The target is a bacterial nicotinamidase-related amidase.

Target sequence: MESKIRPDEAVLIFGDLQVGIAELPLTVSTESLKRSAWGLARLGEIFNIPTLAMTIPKSDGGLPEIIPEIDGTRTQYDKFLRTTPDSFANEAFRRAIEDTGRKTLIVCGVATEICLYWLALSGIAQGYKVYVVVDVCGGLSVRSEDAAFRRFEAAGAVMTSVVSLAGELAGDFTEPPGRDAVEVIYKMIGA

Starting minibinder sequence: KSKLEELREYKNTLVTQAKYLLRVPDPSEKNLEEYIKFFENLIKIVRKAGKTSDEPEEYEEIVEELEKYLEKVKEALREARQ

Backbone model:
């Protein structure tokens, strides 16, 4: 029996949601991906969920930039660089998660079949409860992304969306922070 | 965001990562070497930007903090190799 996600047990991880990658021709439109990334970043802010952002170096060797929908929304988060597909091969990243003492990971990112693939599967292999926020993911093709999502679910990941997560976190939505979570839902559907 | 502000944010990013890495009990040589390269690359970028800046002291402050942590990571690599 799965229990509801608790914000004090979770770490939020954005995978390669950086300028240049978020605008690739993905399985979702750039506008939709960025709106959903904003919504998830807002939930992280509202519920004080420790947030980590993975990045990779740009192809020209330049410094990666996190998309404004995340960077302009979170008042505090830690950024990480890596040069391998599996974020969990980065010992600084692993240490940062361990330091939180938390055992639930909320993960998303681009590409679903590469960056997110390893975040989800390596996270599960390390013993974390993993939530995959599918509308903040972007794949390279519908078929390959669908295969990846099925693989995550078969491995034990909880597949969710920004609005479902907001509803799960909200509790009493007549008072903050639940009211703020419901406002995220309204902005997601009216934008 | 100014170039100086952008480079300060990147310095803070690498320093934060180094602080985590330096608390790993038996860090891998490969990961330590990777971070040395990250620090060396950013130092090059900051020095280049500083050469044409009206505020060269601000850029040198960034380099000094990067060099402090670069040396800490190099020391950890030397210890890992023993």
């Amino acid at each position: 029996m799965e229990s509801k996600i608790r914000p004090d047990e979770a770490v939020l991880i954005f995978g390669d949601l950086q300028v240049g990658i978020a605008e690739l021709p993905l399985t979702v439109s750039t506008e939709s991906l960025k709106r959903s990334a904003w919504g998830l970043a807002r939930l992280g802010e509202i519920f004080n969920i420790p947030t980590l952002a993975m990045t990779i170096p740009k192809s020209d060797g330049g410094l990666p930039e996190i998309i404004p929908e995340i960077d302009g929304t979170r008042t505090q988060y830690d950024k990480f660089l890596r040069t391998t597909p599996d974020s969990f091969a980065n010992e600084a990243f692993r240490r940062a998660i361990e330091d939180t003492g938390r055992k639930t990971l909320i993960v998303c990112g681009v590409a679903t079949e590469i960056c997110l693939y390893w975040l989800a599967l390596s996270g599960i292999a390390q013993g974390y409860k993993v939530y995959v926020v599918v509308d903040v993911c972007g794949g390279l093709s519908v078929r390959s992304e669908d295969a990846a999502f099925r693989r995550f679910e078969a491995a034990g990941a909880v597949m969710t969306s920004v609005v479902s997560l907001a509803g799960e976190l909200a509790g009493d939505f007549t008072e903050p922070p639940g009211r703020d979570a419901v406002e995220v839902i309204y902005k997601m559907i009216g934008a | 965001k100014s170039k100086l502000e952008e480079l300060r944010e990147y310095k803070n990013t690498l320093v934060t990562q180094a602080k985590y890495l330096l608390r790993v009990p038996d860090p891998s040589e490969k990961n330590l070497e990777e971070y040395i390269k990250f620090f060396e690359n950013l130092i090059k970028i900051v020095r280049k930007a500083g050469k044409t800046s009206d505020e060269p002291e601000e850029y040198e402050e960034i380099v000094e903090e990067l060099e402090k942590y670069l040396e800490k990571v190099k020391e950890a690599l030397r210890e890992a190799r023993q």

All structures here are computed, and the effects on binding are estimates drawn from them, with no experimental test.

## Design 1: V24R and S28R

Two loop residues of the binder become arginine, V24R and S28R, and predicted binding is much weaker. In the parent sequence, V24 rests against target E91 and R95, while the backbone of S28 hydrogen bonds to E91. The new R28 keeps that bond and adds a salt bridge to E91, but R24 gives up the contact with R95, and both arginines lie near target R94. Repulsion may outweigh the new salt bridge, although the effects of the two substitutions cannot be separated. The starting design remains the parent sequence.

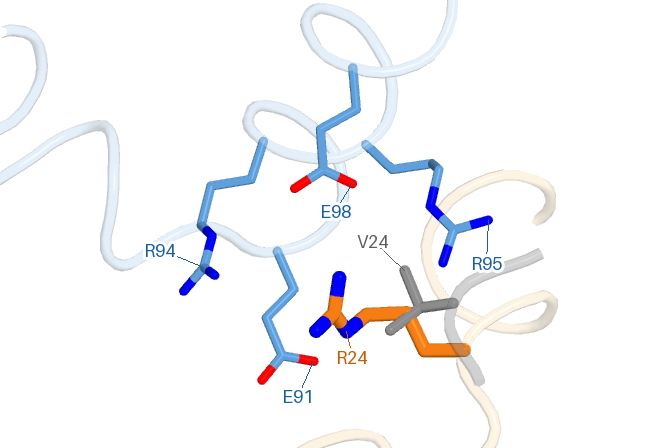
V24R is shown near target E91, R94, R95 and E98, with the old side chain in gray, the new one in orange and target residues in blue. Each close-up shows one of several predicted models, with close polar atoms joined by dashes; only those that persist from model to model count as bonds in the text.

## Design 2: L21M

The substitution L21M, in the binder's first helix, is predicted to improve binding. Leucine only grazes target E91 and A92, whereas methionine settles against both. Its longer, unbranched side chain probably reaches a surface that leucine cannot cover well. L21M becomes part of the parent sequence.

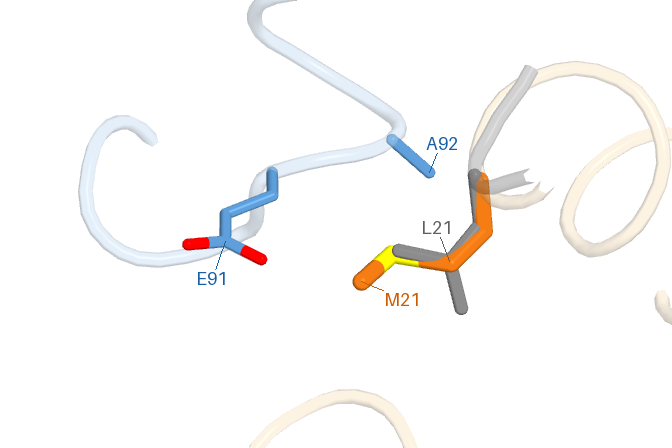
L21M is shown beside target E91 and A92.

## Design 3: V24K

With V24K alone in the binder's loop, the design comes out far behind in the prediction. Valine's packing against target E91 and R95 gives way to a glancing contact with R95. Nearby, binder M21 loses its contact with target E91, and binder Y20 its hydrogen bond to target D78. Together with design 1, this suggests that a compact nonpolar residue suits the spot beside target R95 better than a long, positive one. The parent sequence keeps V24.

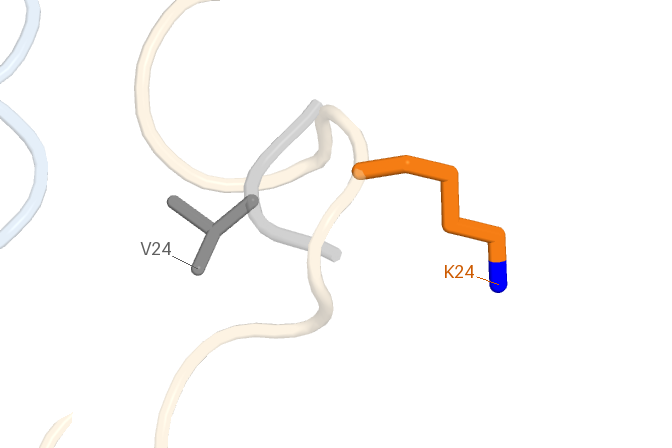
V24K is shown with the old binder laid onto the new pose, and no target residue is near enough to be drawn.

## Design 4: R23Y and N31R

Combining R23Y in the first helix with N31R in the second is predicted to impair binding severely. In the parent sequence, R23 forms a salt bridge with target D99, and N31 hydrogen bonds to the backbone of target A89 and E91. The variant cannot be placed reliably on the target, so its contacts are unknown. Tyrosine lacks the charge for that salt bridge, and arginine may be too long for the space asparagine occupies, but either change could be responsible. Neither is kept.

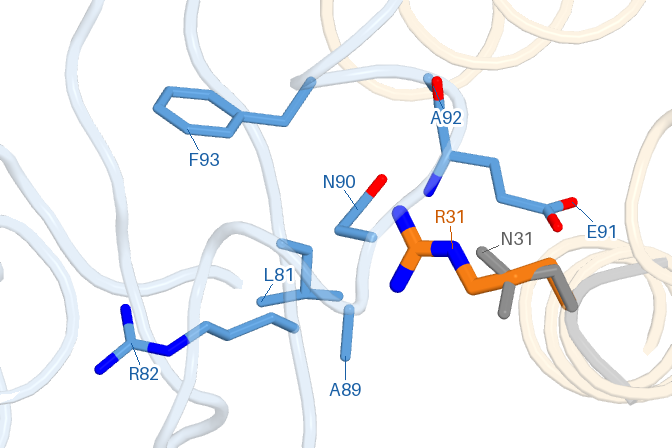
N31R is shown near target A89, N90, E91 and A92, with the variant laid onto the earlier design's pose.

## Design 5: L14K

L14K puts a lysine in the first helix, and predicted binding is far weaker. Binder L14 makes only marginal contact with target L81, and the variant has no dependable modeled pose, so the contacts do not explain the result. One possibility is that leucine supports the binder's own fold in a place where a charge is costly. The parent sequence is unchanged.

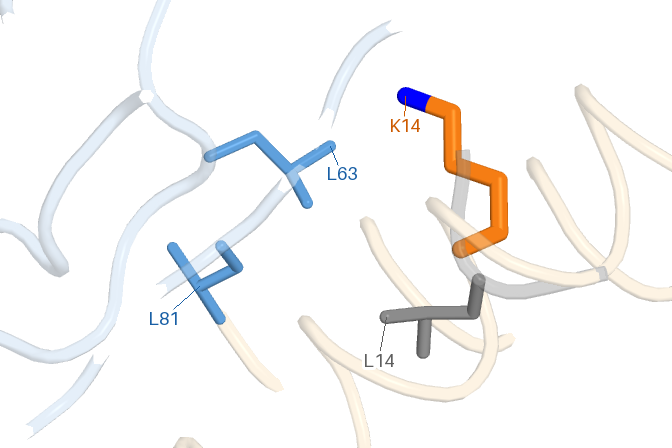
L14K is shown with target L63 and L81.

## Design 6: T13S

Trimming a methyl group from the first helix through T13S is predicted to boost binding. Threonine lies against target K79, and serine keeps this contact while adding a hydrogen bond to the K79 backbone. Binder Y10 and Q17 also gain hydrogen bonds to the target backbone, at P64 and K79 respectively, although the backbone of binder R23 loses its bond to target R95. The smaller side chain may let this stretch of helix sit more snugly. T13S is carried forward alongside L21M.

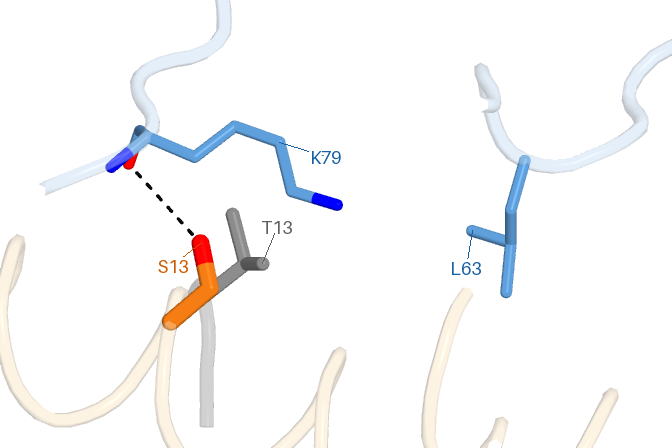
T13S is shown next to target L63 and K79.

## Design 7: Y10P and S13D

The first helix receives Y10P and S13D, and the design falls far behind in the prediction. In the parent sequence, Y10 covers target L63 and P64 and hydrogen bonds to their backbone, while S13 bonds to the backbone of target K79. No trustworthy arrangement emerges for the variant. Proline removes the aromatic ring and tends to disrupt helices, and a charged aspartate cannot donate a hydrogen bond as serine can. Both are plausible causes, and both substitutions are dropped.

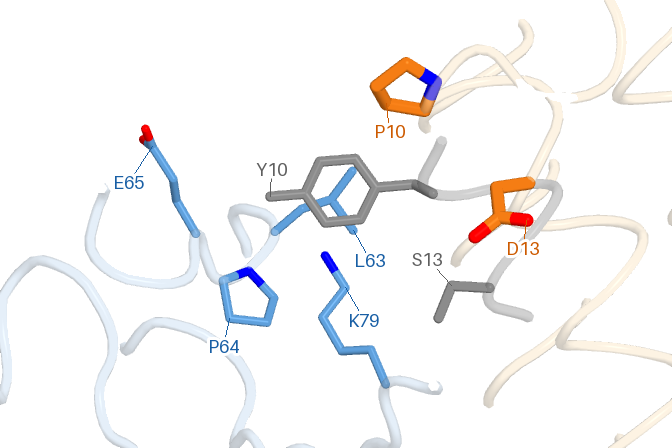
Y10P and S13D are shown near target L63, P64, E65 and K79, with the variant laid onto the earlier design's pose.

## Design 8: E6K and E34Q

With E6K in the first helix and E34Q in the second, predicted binding is stronger. Binder E6 has no consistent partner in the parent sequence, whereas K6 forms a salt bridge with target E65. At position 34, glutamine keeps a hydrogen bond to target T83 and exchanges glutamate's bond to the T83 backbone for closer packing. Reversing a charge near an acidic target residue is an appealing explanation, but neither substitution is tested alone. Both enter the parent sequence.

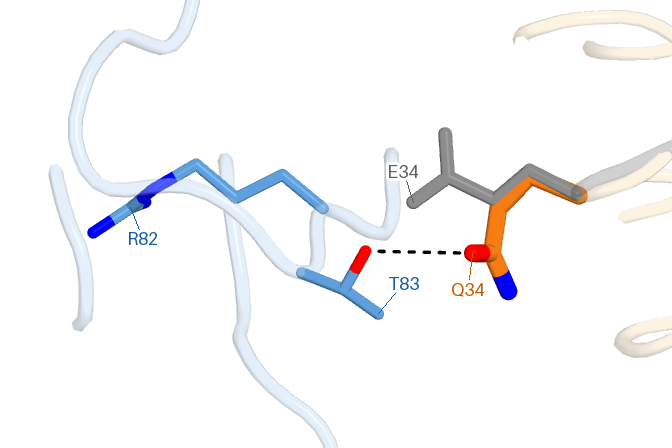
E34Q is shown beside target R82 and T83.

## Design 9: Y10W

Y10W enlarges an aromatic residue in the first helix and leaves predicted binding about the same. Tryptophan still covers target L63 and P64 and extends to K79 and L81. It keeps the hydrogen bond to the P64 backbone but not the one to L63, and binder S13 loses its bond to target K79. Broader packing and lost hydrogen bonds may roughly cancel. Y10 stays in the parent sequence.

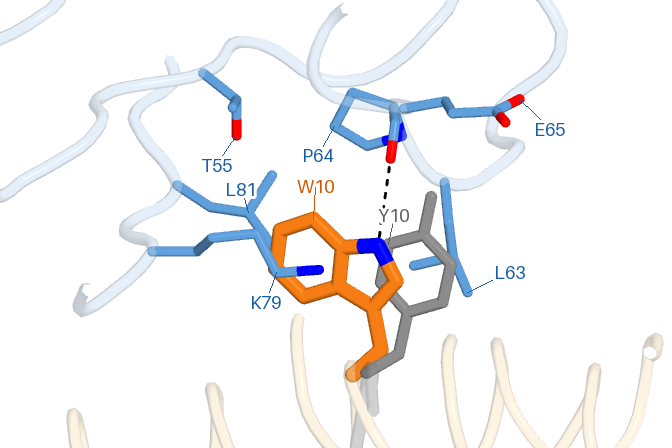
Y10W is shown among target L63, P64, K79 and L81.

## Design 10: K1R and Y20R

K1R at the binder's N terminus, together with Y20R in the first helix, is predicted to diminish binding sharply. At position 1, either residue forms a salt bridge with target D71. The contacts change more at position 20, where tyrosine hydrogen bonds to target D78 and lies across F80, A92, R95, A96 and D99. Arginine makes a salt bridge with D78 but no longer packs against F80 or D99. Losing the ring is the likelier cause, though the pairing prevents a firm assignment. The parent sequence takes neither substitution.

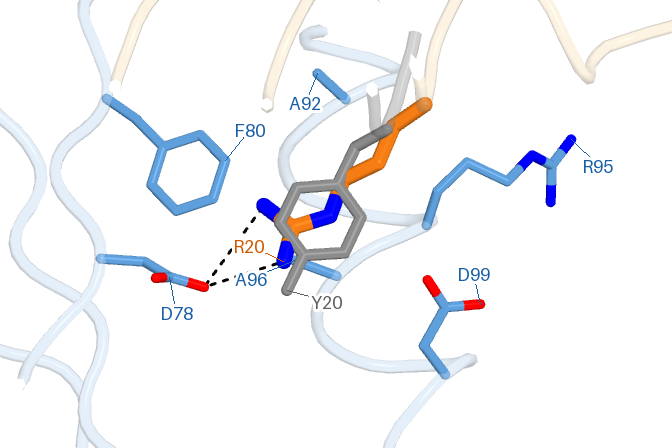
Y20R is shown with target D78, F80, A92, R95, A96 and D99.

## Design 11: Y20F and M21F

Adjacent residues of the first helix become phenylalanine, Y20F and M21F, and predicted binding is much weaker. Binder F20 packs against the same residues as tyrosine, but without the hydroxyl it cannot hydrogen bond to target D78. Binder F21 touches target E91 and A92, as methionine does. The missing hydrogen bond may matter, or the rigid ring at position 21 may fit less well than a flexible chain. Y20 and M21 are retained.

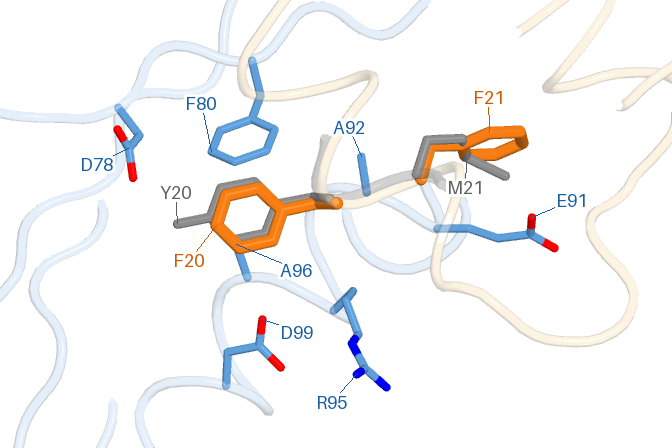
Y20F and M21F are shown near target D78, F80, E91, A92 and R95.

## Design 12: N31S

The single substitution N31S, in the second helix, comes out behind in the prediction. Asparagine hydrogen bonds to the backbone of target A89 and E91. Serine still touches E91 but bonds to its side chain instead, and binder Y35 loses its packing against target N90. Serine is probably too short to reproduce the amide's hold on the backbone, so the number of polar groups matters here along with their reach. The parent sequence keeps N31.

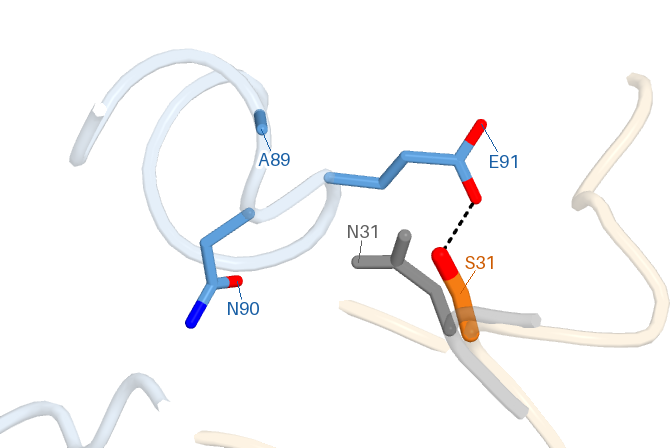
N31S is shown beside target A89, N90 and E91.

## Design 13: P27T and N31M

Pairing P27T in the loop with N31M in the second helix is predicted to impair binding. Proline scarcely reaches target E91, whereas threonine hydrogen bonds to target R95, which also gains a salt bridge with binder D26. Methionine lies against target N90 and E91 but loses asparagine's bonds to the backbone, and binder Y20 loses its bond to target D78. The result is consistent with a need for the amide at position 31, although removing proline may also loosen the loop. Neither substitution is carried forward.

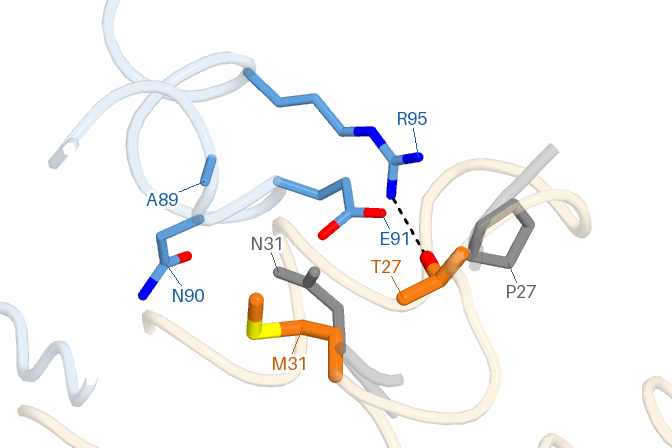
N31M and P27T are shown with target A89, N90, E91 and R95.

## Design 14: K1Y

K1Y, at the binder's N terminus, comes out about level in the prediction. Lysine's salt bridge with target D71 disappears, and tyrosine finds no lasting contact. The salt bridge may be worth little at an exposed chain end, or its loss may be offset because binder E9 no longer sits near the like-charged D71. The parent sequence stays as it is.

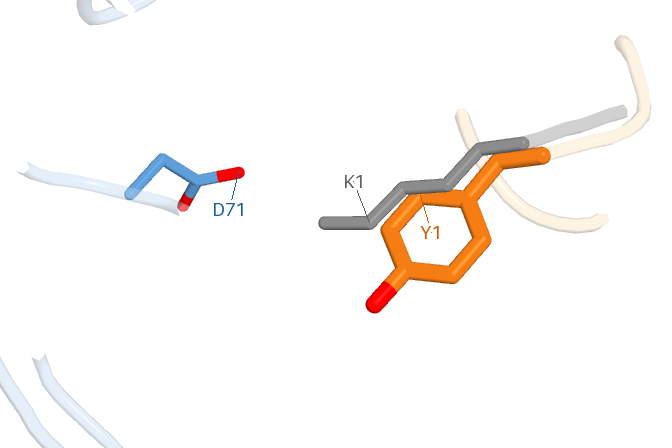
K1Y is shown near target D71.

## Design 15: Q17M and R23A

With Q17M and R23A in the first helix, predicted binding is far weaker. Binder Q17 hydrogen bonds to the backbone of target K79 and L81, whereas methionine offers only packing against F80 and L81. Alanine at position 23 gives up the salt bridge with target D99. Binder Y10, S13 and Y20 also lose hydrogen bonds, to target L63, K79 and D78 respectively. This suggests that the polar contacts along the helix depend on one another, though it does not show which substitution disturbs them. Both are discarded.

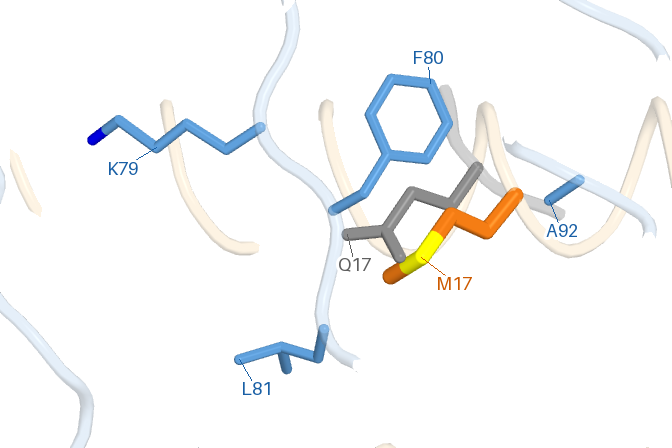
Q17M is shown with target K79, F80, L81 and A92.

## The final design and what the target favors

The best design overall is design 8, which carries E6K, T13S, L21M and E34Q. Its predicted binding is much stronger than that of the starting design, and its interface is modeled with confidence.

Final sequence: KSKLEKLREYKNSLVTQAKYMLRVPDPSEKNLEQYIKFFENLIKIVRKAGKTSDEPEEYEEIVEELEKYLEKVKEALREARQ

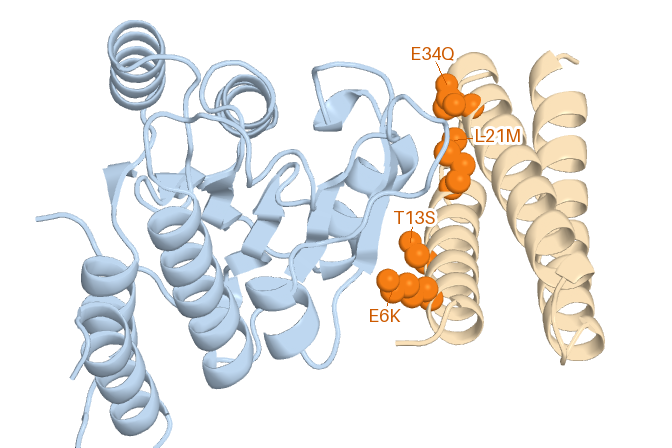
The whole final complex is shown with the target in pale blue, the binder in pale orange and the side chains that differ from the start as orange spheres.

Along the binder's first helix, the predictions favor aromatic packing combined with hydrogen bonds to the target backbone. Position 10 accepts tyrosine or tryptophan over target L63 and P64. A small serine at 13 and a glutamine at 17 engage the backbone around target K79 and L81. Tyrosine at 20 supplies both a ring for the surface around target F80 and a hydroxyl for D78, and flexible methionine at 21 reaches target E91 and A92.

In the loop and second helix, the predictions favor compact valine at 24 and asparagine at 31, whose amide reaches the backbone of target A89 and E91. Lysine at 6, facing target E65, and glutamine at 34, against target T83, are favored as a pair. Binder R23 pairs with target D99 but is never changed alone, while the salt bridge from binder K1 appears dispensable. Binder Y35, F38, L42 and I45 add packing whose importance is untested.

The predictions argue against lysine at 14, long positive side chains at 24, and replacing the amide at 31. They also disfavor the combinations that put proline into the first helix or remove the hydrogen-bonding groups of Q17 or Y20. On this target, a new salt bridge is not predicted to pay when it comes at the cost of existing packing or hydrogen bonds to the backbone.